Side-chain changes in a nanobody against a Streptomyces C2 domain protein

The target is a C2 domain-containing protein from Streptomyces, possibly just one domain of it. Its site spans strands bearing aromatic, aliphatic and charged side chains, bordered by loops, one of them rich in aspartate. All structures here are computational models, and the binding outcomes are predictions computed from them, not measured.

Target sequence: MGVLKIGRLECIKQEDWNGKDDIYITINGGKPVYSTQIGEDGKRDINKSFRFEGDVAVVRMYESDSADDDDLLGEQVPLAGYGEMKFREDDAYYTLSYKLEP

Starting nanobody (VHH): EVQLLESGGGEVQPGGSLRLSCAASGFKSFGGLVSWYRQAPGKQREWVSEIIGEGNIHYAESVKGRFTISRDNAKNTLYLQMSSLRAEDTAVYYCAKIVQSRSRPQTLHWGQGTLVTVKP

Modelled complex:
Amino acid sequence: MGVLKIGRLECIKQEDWNGKDDIYITINGGKPVYSTQIGEDGKRDINKSFRFEGDVAVVRMYESDSADDDDLLGEQVPLAGYGEMKFREDDAYYTLSYKLEP
Amino acid sequence: EVQLLESGGGEVQPGGSLRLSCAASGFKSFGGLVSWYRQAPGKQREWVSEIIGEGNIHYAESVKGRFTISRDNAKNTLYLQMSSLRAEDTAVYYCAKIVQSRSRPQTLHWGQGTLVTVKP
């Protein structure tokens, strides 16, 4: 069990060139812990801490288009005490800063 | 229609090797094709291995050093290379794909399984 603080979300490149992405983030397969509409150069200060069960937090980012199987933009397992996660699937590029708390 | 199809199971002697494949079709996103599970007769299905994104690979302790998971994203295929097989590895092996939507936590979509029998 641990605590993951997610800091800032940045959209470097959105999946859809003519609009905003509707993205959400999950941790260890739970319900979305954060969602937003965001476009290229967009930034969101999330600055929230999330508890997770088990030894690691598996962080996944999805783009929603109303389907039941949303597009996975990436999955990351933060292991360092702090850093930046990169989500680069489906021609998108997002970053999330983070800190693992004891 | 979404489908996971495992193949490569069979009978093998102790110490032998097999390579399992899981081909995915019909899914909108294949990035969640991530794990192998197995179920021995009379036992609960147990996790064997997972591959999460690039380079995040994990194994159950009982198979570490003997099994290797890999994924070919161009073919939407997950693999499990099994070596040094033992009688206790006899089981039906299943691949699993994560399915996620905004309104529900993730679920696992399962294949139909492929039987691996390691002769006594």
């Amino acid at each position: 069990m641990g605590v993951l603080k997610i800091g800032r979300l940045e959209c470097i490149k959105q999946e859809d060139w003519n609009g905003k992405d509707d993205i959400y983030i999950t941790i260890n397969g739970g319900k979305p812990v954060y969602s937003t509409q965001i476009g290229e150069d967009g930034k969101r200060d999330i600055n929230k801490s999330f508890r997770f069960e088990g030894d690691v937090a598996v962080v996944r980012m999805y783009e929603s288009d109303s389907a039941d199987d949303d597009d996975l933009l990436g999955e990351q397992v933060p292991l360092a005490g702090y850093g930046e996660m990169k989500f680069r699937e489906d021609d998108a590029y997002y970053t999330l800063s983070y800190k693992l708390e004891p | 229609e979404v489908q996971l199809l495992e193949s490569g199971g069979g009978e093998v002697q102790p110490g032998g090797s097999l390579r399992l494949s899981c081909a995915a079709s019909g899914f909108k996103s294949f990035g969640g094709l991530v794990s192998w599970y197995r179920q021995a007769p009379g036992k609960q299905r147990e996790w064997v291995s997972e591959i999460i994104g690039e380079g995040n690979i994990h194994y159950a302790e009982s198979v570490k050093g003997r099994f290797t998971i890999s994924r070919d994203n161009a073919k939407n295929t997950l693999y499990l290379q099994m070596s040094s097989l033992r009688a206790e590895d006899t089981a039906v092996y299943y691949c699993a794909k994560i399915v996620q939507s905004r309104s529900r936590p993730q679920t696992l979509h399962w294949g139909q399984g492929t039987l691996v029998t390691v002769k006594p």

Residues are numbered sequentially along each chain, not by an antibody scheme. Each design is made from the current lead and compared with it.

1. What does Q100F+P105G do in CDR3? The design ranks worse than the start. The binder's Gln100 rests against target Tyr24 and Tyr62 and shares a backbone hydrogen bond with target Asp70, while Pro105 grazes target Gly29. The variant has no reliable modelled position, so the cost cannot be traced to either change.

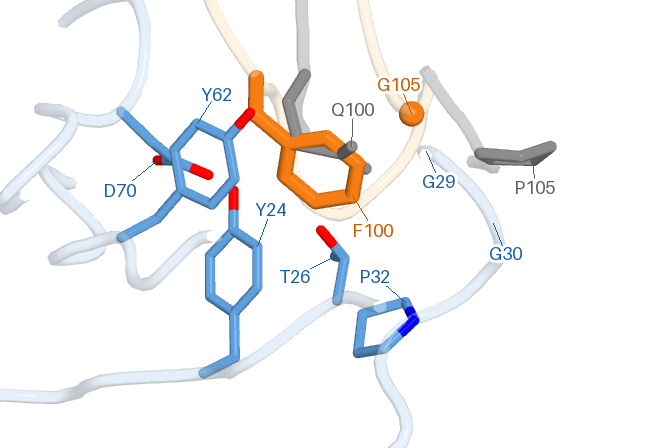
Q100F+P105G near target Tyr24, Gly29, Tyr62 and Asp70, with old side chains gray, new ones orange and target residues blue. These views use one predicted model apiece and draw its polar contacts as dashes; the description keeps to bonds found in a majority of the models.

2. How does P105Y fare alone? The calculation disfavors it. The binder's proline only brushes target Gly29, and the model cannot place the tyrosine variant with confidence. Proline may help shape CDR3, or there may be too little room for an aromatic ring.

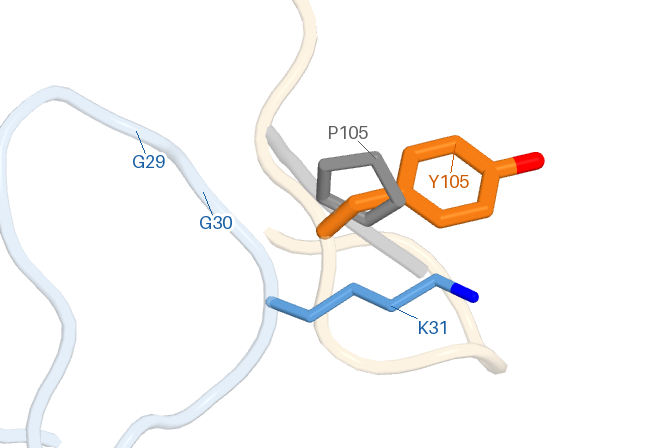
P105Y, laid onto the earlier pose, beside target Gly29, Gly30 and Lys31.

3. What about I98T, also in CDR3? Binding becomes less likely, by the model. The binder's Ile98 has only glancing contact with target Arg60 and Tyr62, and no dependable complex emerges with the smaller, polar threonine. Such light contacts do not explain the result.

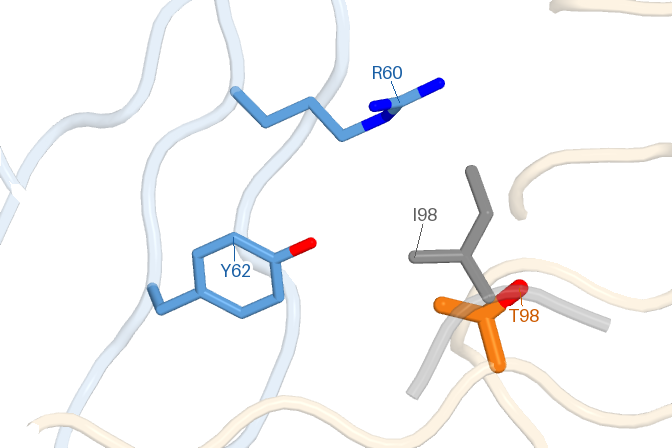
I98T beside target Arg60 and Tyr62.

4. Where does R104G+L108F rank? It ranks better and becomes the current lead. Neither original CDR3 residue touches the target steadily, nor does Phe108, but Gly104 skims target Gly30, Lys31 and Pro32. Removing a positive charge near that lysine may help, though neither change is tested alone. Elsewhere, binder Ile52 trades target Val58 for Leu72, binder Ser29 loses its hydrogen bond to that leucine's backbone, and binder Asn56 leaves target Val77.

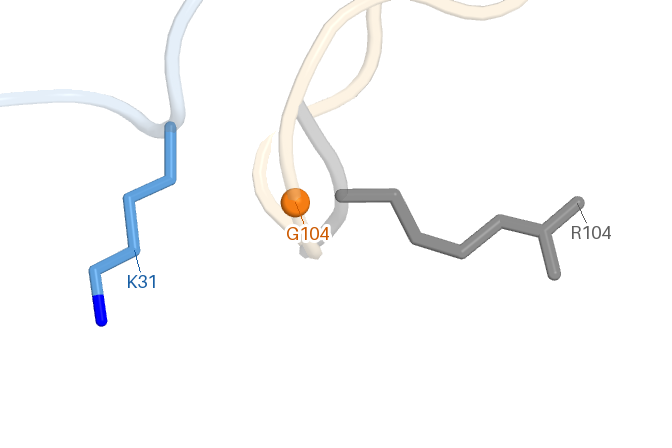
R104G beside target Lys31.

5. What follows from S29Y+S101Y? The modelled interaction gets far weaker. In the current lead, Ser29 of CDR1 grazes target Asp69, and Ser101 of CDR3 lies against target Asp68. Bulky rings may fit poorly along this acidic loop, but there is no trustworthy pose to confirm it.

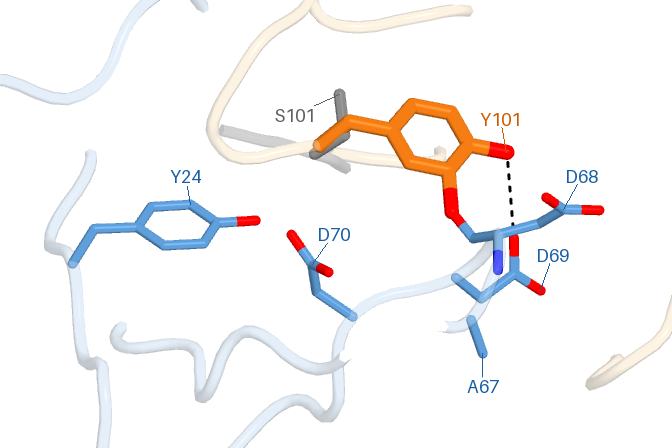
S101Y with target Tyr24 and the loop from Ala67 to Asp70.

6. And E50Y+S101Y? This design ranks far worse. The binder's Glu50, in CDR2, sits near the like-charged target Glu75, so a neutral replacement might ease repulsion. Yet with tyrosine also replacing the serine beside target Asp68, the model finds no convincing complex. Either change could be responsible.

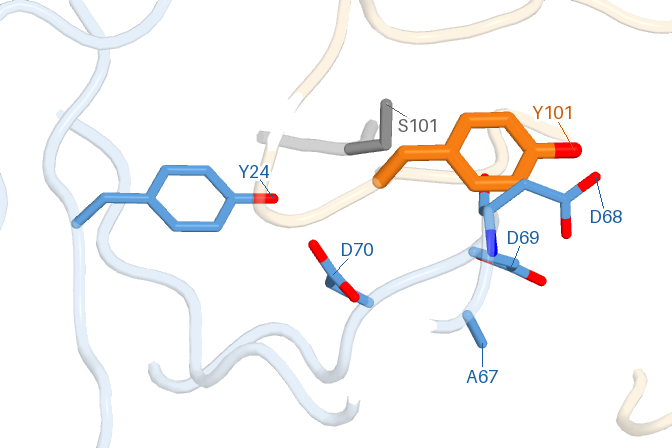
S101Y, laid onto the earlier pose, near target Tyr24, Asp68, Asp69 and Asp70.

7. How does the calculation treat G104V+Q106S? It strongly disfavors the pair. The binder's Gln106 nestles against target Gly29, bonds with it backbone to backbone, and hydrogen-bonds to target Arg60. Serine is probably too short to reach the arginine, and valine may restrict the CDR3 turn at 104. The variant's placement is uncertain.

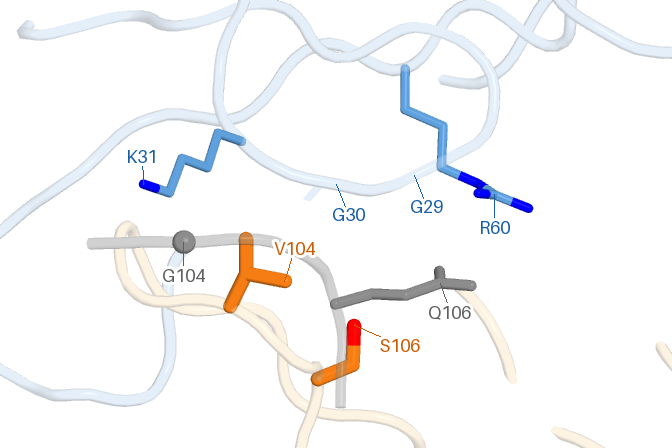
G104V+Q106S near target Gly29, Gly30, Lys31 and Arg60.

8. What happens with S29K+H58R? The design is far more likely to bind, by the model, and both changes are carried forward. The binder's Ser29 and His58 only brushed target Asp69 and Glu75, respectively. Now Lys29 in CDR1 forms a salt bridge with target Asp71, while Arg58 in CDR2 forms one with target Glu75 and leans on target Val77. Long, positive side chains appear to suit these acidic spots, though their separate shares are unknown.

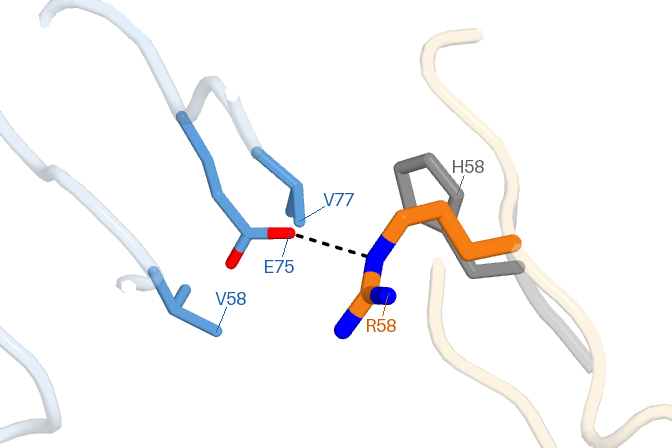
H58R near target Val58, Glu75 and Val77.

9. How does Q100D+R102S compare with the current lead? It ranks far worse. The binder's Gln100 lies across target Tyr24, Thr26 and Tyr62, while Arg102 meets target Tyr24 and Ser64 and hydrogen-bonds to target Ser35. The variant cannot be placed reliably. Shorter side chains probably sacrifice packing, and aspartate brings negative charge near target Asp70.

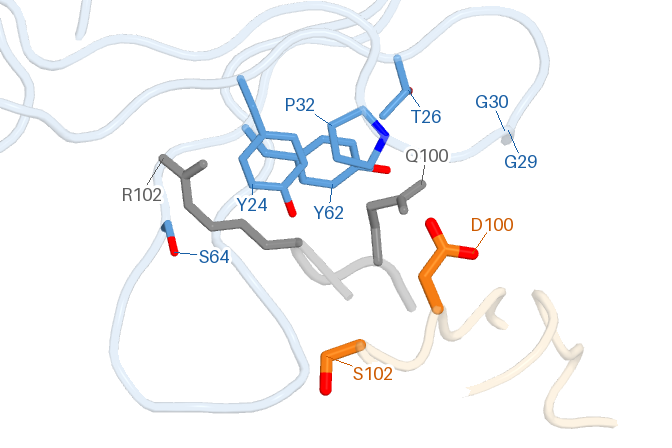
Q100D+R102S, laid onto the earlier pose, near target Tyr24, Thr26, Tyr62 and Ser64.

10. What is the effect of K29A+R58I? The modelled interaction weakens greatly. The salt bridges to target Asp71 and Glu75 vanish: binder Ala29 merely skims target Leu72 and Glu89, and Ile58 has no steady partner. The nanobody shifts, gaining other CDR2 contacts but losing those of its Leu33 with target Arg60 and its Gln100 with target Thr26. This suggests that the charge pairs help hold it in position.

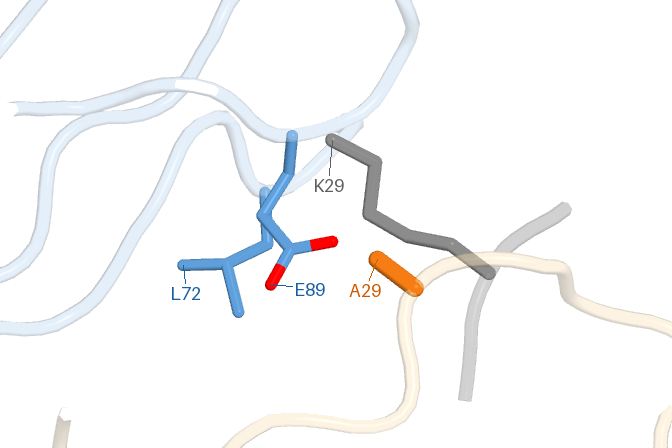
K29A near target Leu72 and Glu89, with the old binder laid onto the new pose.

11. What does K29I+E50M bring? The calculation heavily disfavors it. Methionine removes the binder's negative charge near target Glu75, but isoleucine cannot keep the salt bridge to target Asp71. That loss is a plausible cause, although the pose is unresolved and Glu50 may have value of its own.

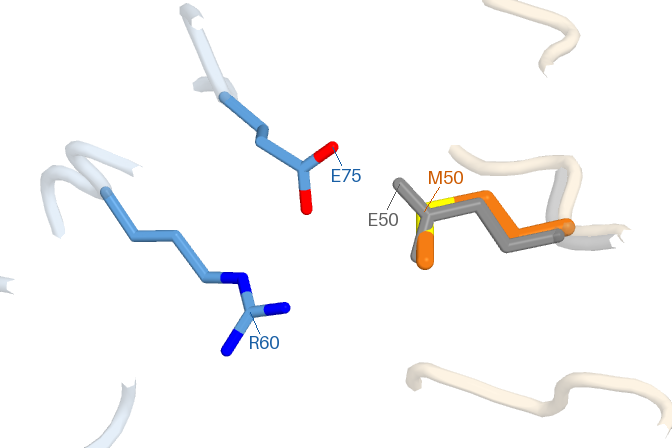
E50M, laid onto the earlier pose, near target Arg60 and Glu75.

12. How does S101Y do by itself? It ranks worse. The binder's tyrosine keeps serine's contact with target Asp68 and extends to Asp69, and binder Arg102 gains a backbone hydrogen bond to target Asp70. Added contacts do not account for the decline; perhaps the ring screens these aspartates from water without balancing their charge.

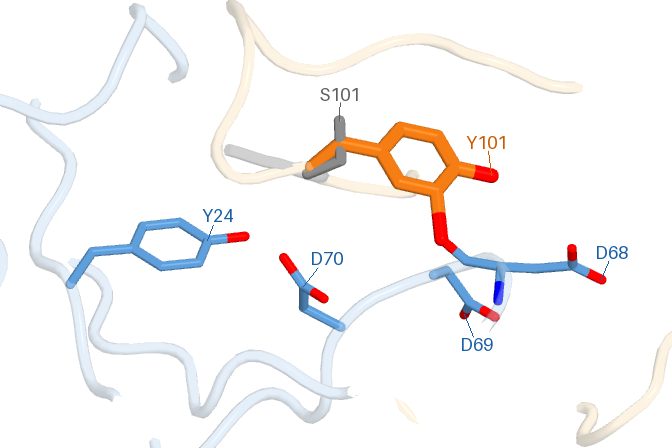
S101Y beside target Tyr24, Asp68, Asp69 and Asp70.

13. What comes of G53A+R102W? By the model, binding is less likely. The binder's Ala53 in CDR2 grazes target Glu89, as glycine did. Its Trp102 covers target Tyr24, Pro32 and Ser35, with backbone hydrogen bonds to target Tyr24 and Asp70. Arginine's charge and its hydrogen bond to target Ser35 are gone, which may outweigh the new packing, though the alanine could also contribute.

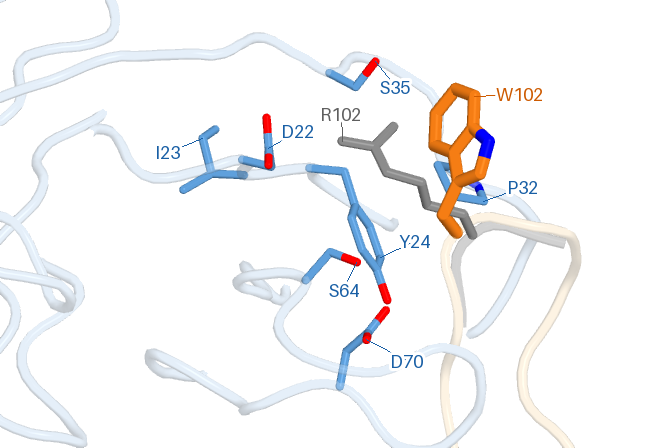
R102W among target Asp22, Tyr24, Pro32, Ser35, Ser64 and Asp70.

14. Where does L33E+K97E stand? It ranks far worse. The binder's Leu33 in CDR1 rests on target Arg60, and its Lys97 in CDR3 pairs with target Asp69. Glutamate at 97 would be expected to repel that aspartate, while glutamate at 33 gives up a nonpolar surface. No credible complex is available to separate these effects.

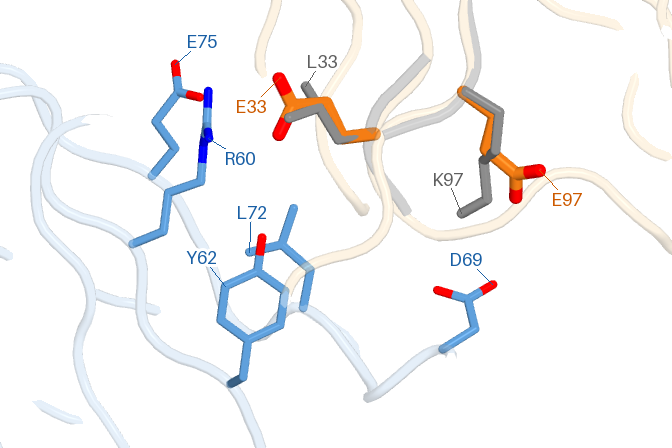
L33E+K97E, laid onto the earlier pose, near target Arg60, Tyr62, Asp69, Leu72 and Glu75.

15. How does the model respond to E50R+P105I? The modelled interaction gets much weaker. The binder's Arg50 turns a like-charge approach to target Glu75 into a salt bridge, while Ile105 loses proline's contact with target Gly30. The nanobody moves: its Lys29 switches from target Asp71 to Glu15, its Arg58 loses the bridge to target Glu75, and its Leu33 leaves target Arg60. The new charge pairs apparently fail to make up for the old arrangement.

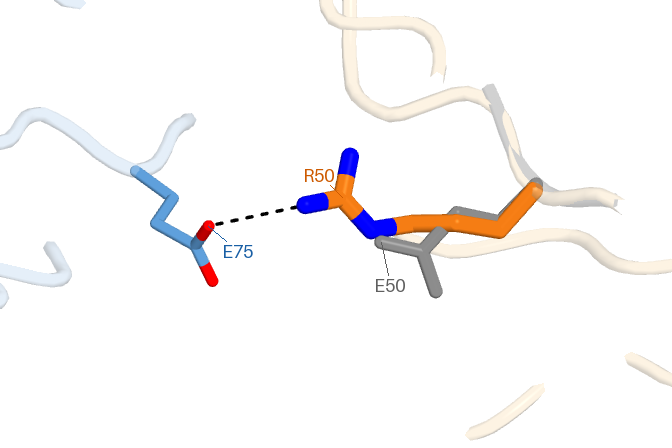
E50R beside target Glu75, with the old binder laid onto the new pose.

16. What does Q100Y do alone? It makes binding far less likely, by the model. The binder's glutamine fits against target Tyr24, Thr26 and Tyr62, whereas the tyrosine variant finds no assured position. Designs with phenylalanine or aspartate here also ranked worse, albeit alongside other changes, so this spot seems to prefer a slender, neutral side chain.

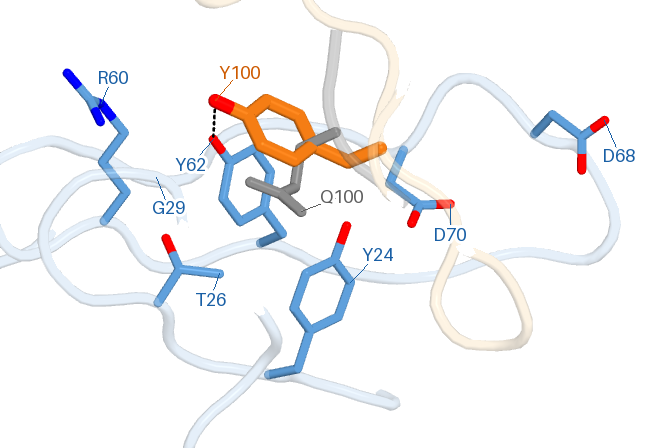
Q100Y among target Tyr24, Thr26, Arg60, Tyr62 and Asp70.

17. How does G53S fare in CDR2? The calculation favors it, and it becomes the current lead. The binder's glycine scarcely reached target Glu89, but serine hydrogen-bonds to it. A small hydroxyl group suits a carboxylate partner, and since this is the only change, that bond is the likely reason.

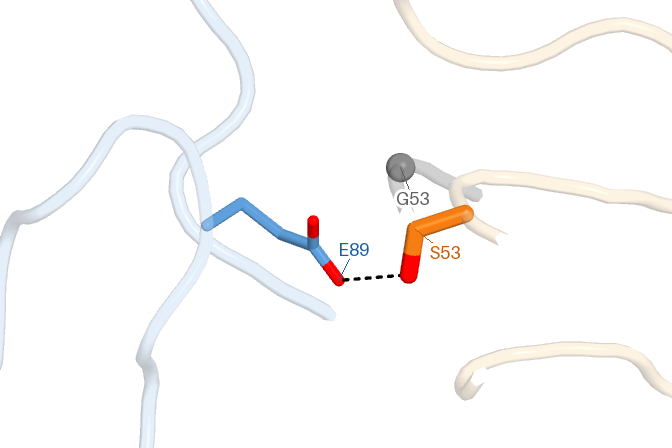
G53S beside target Glu89.

The best design overall carries S29K+G53S+H58R+R104G+L108F. It ranks far better than the start, and its interface is predicted with confidence.

Final sequence: EVQLLESGGGEVQPGGSLRLSCAASGFKKFGGLVSWYRQAPGKQREWVSEIISEGNIRYAESVKGRFTISRDNAKNTLYLQMSSLRAEDTAVYYCAKIVQSRSGPQTFHWGQGTLVTVKP

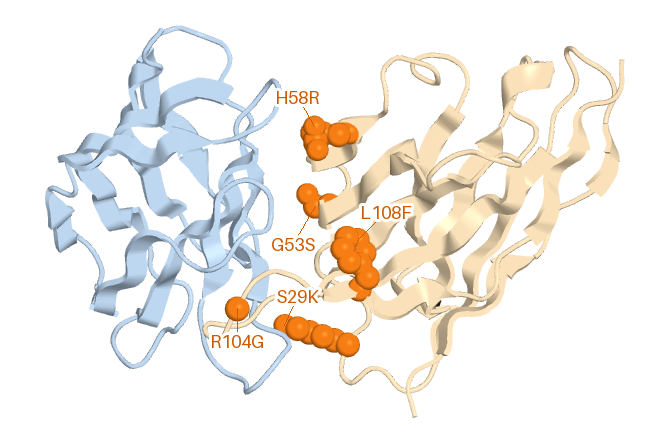
The whole final complex, with the target pale blue, the binder pale orange and side chains that differ from the start as orange spheres.

Against this target, the predictions favor long, positive side chains facing particular acids: binder Lys29 at target Asp71, Arg58 at target Glu75, and Lys97 at target Asp69. They also favor a small hydrogen-bond donor at binder position 53, facing target Glu89. Nonpolar packing comes from binder Leu33 on target Arg60 and binder Ile52 on target Leu72.

In CDR3, the preferred design keeps Gln100 and Arg102 against the target's Tyr24 patch and Gln106 bonded to target Gly29 and Arg60, with compact residues at 101, 104 and 105.

The calculations argue against tyrosine at binder positions 100, 101 and 105, threonine at 98, and designs that strip away the salt-bridging positive charges. Binder Glu50 is best left alone on this evidence: although near target Glu75, it pairs with target Arg60 in the final model, and every design replacing it, always with another change, ranked far worse.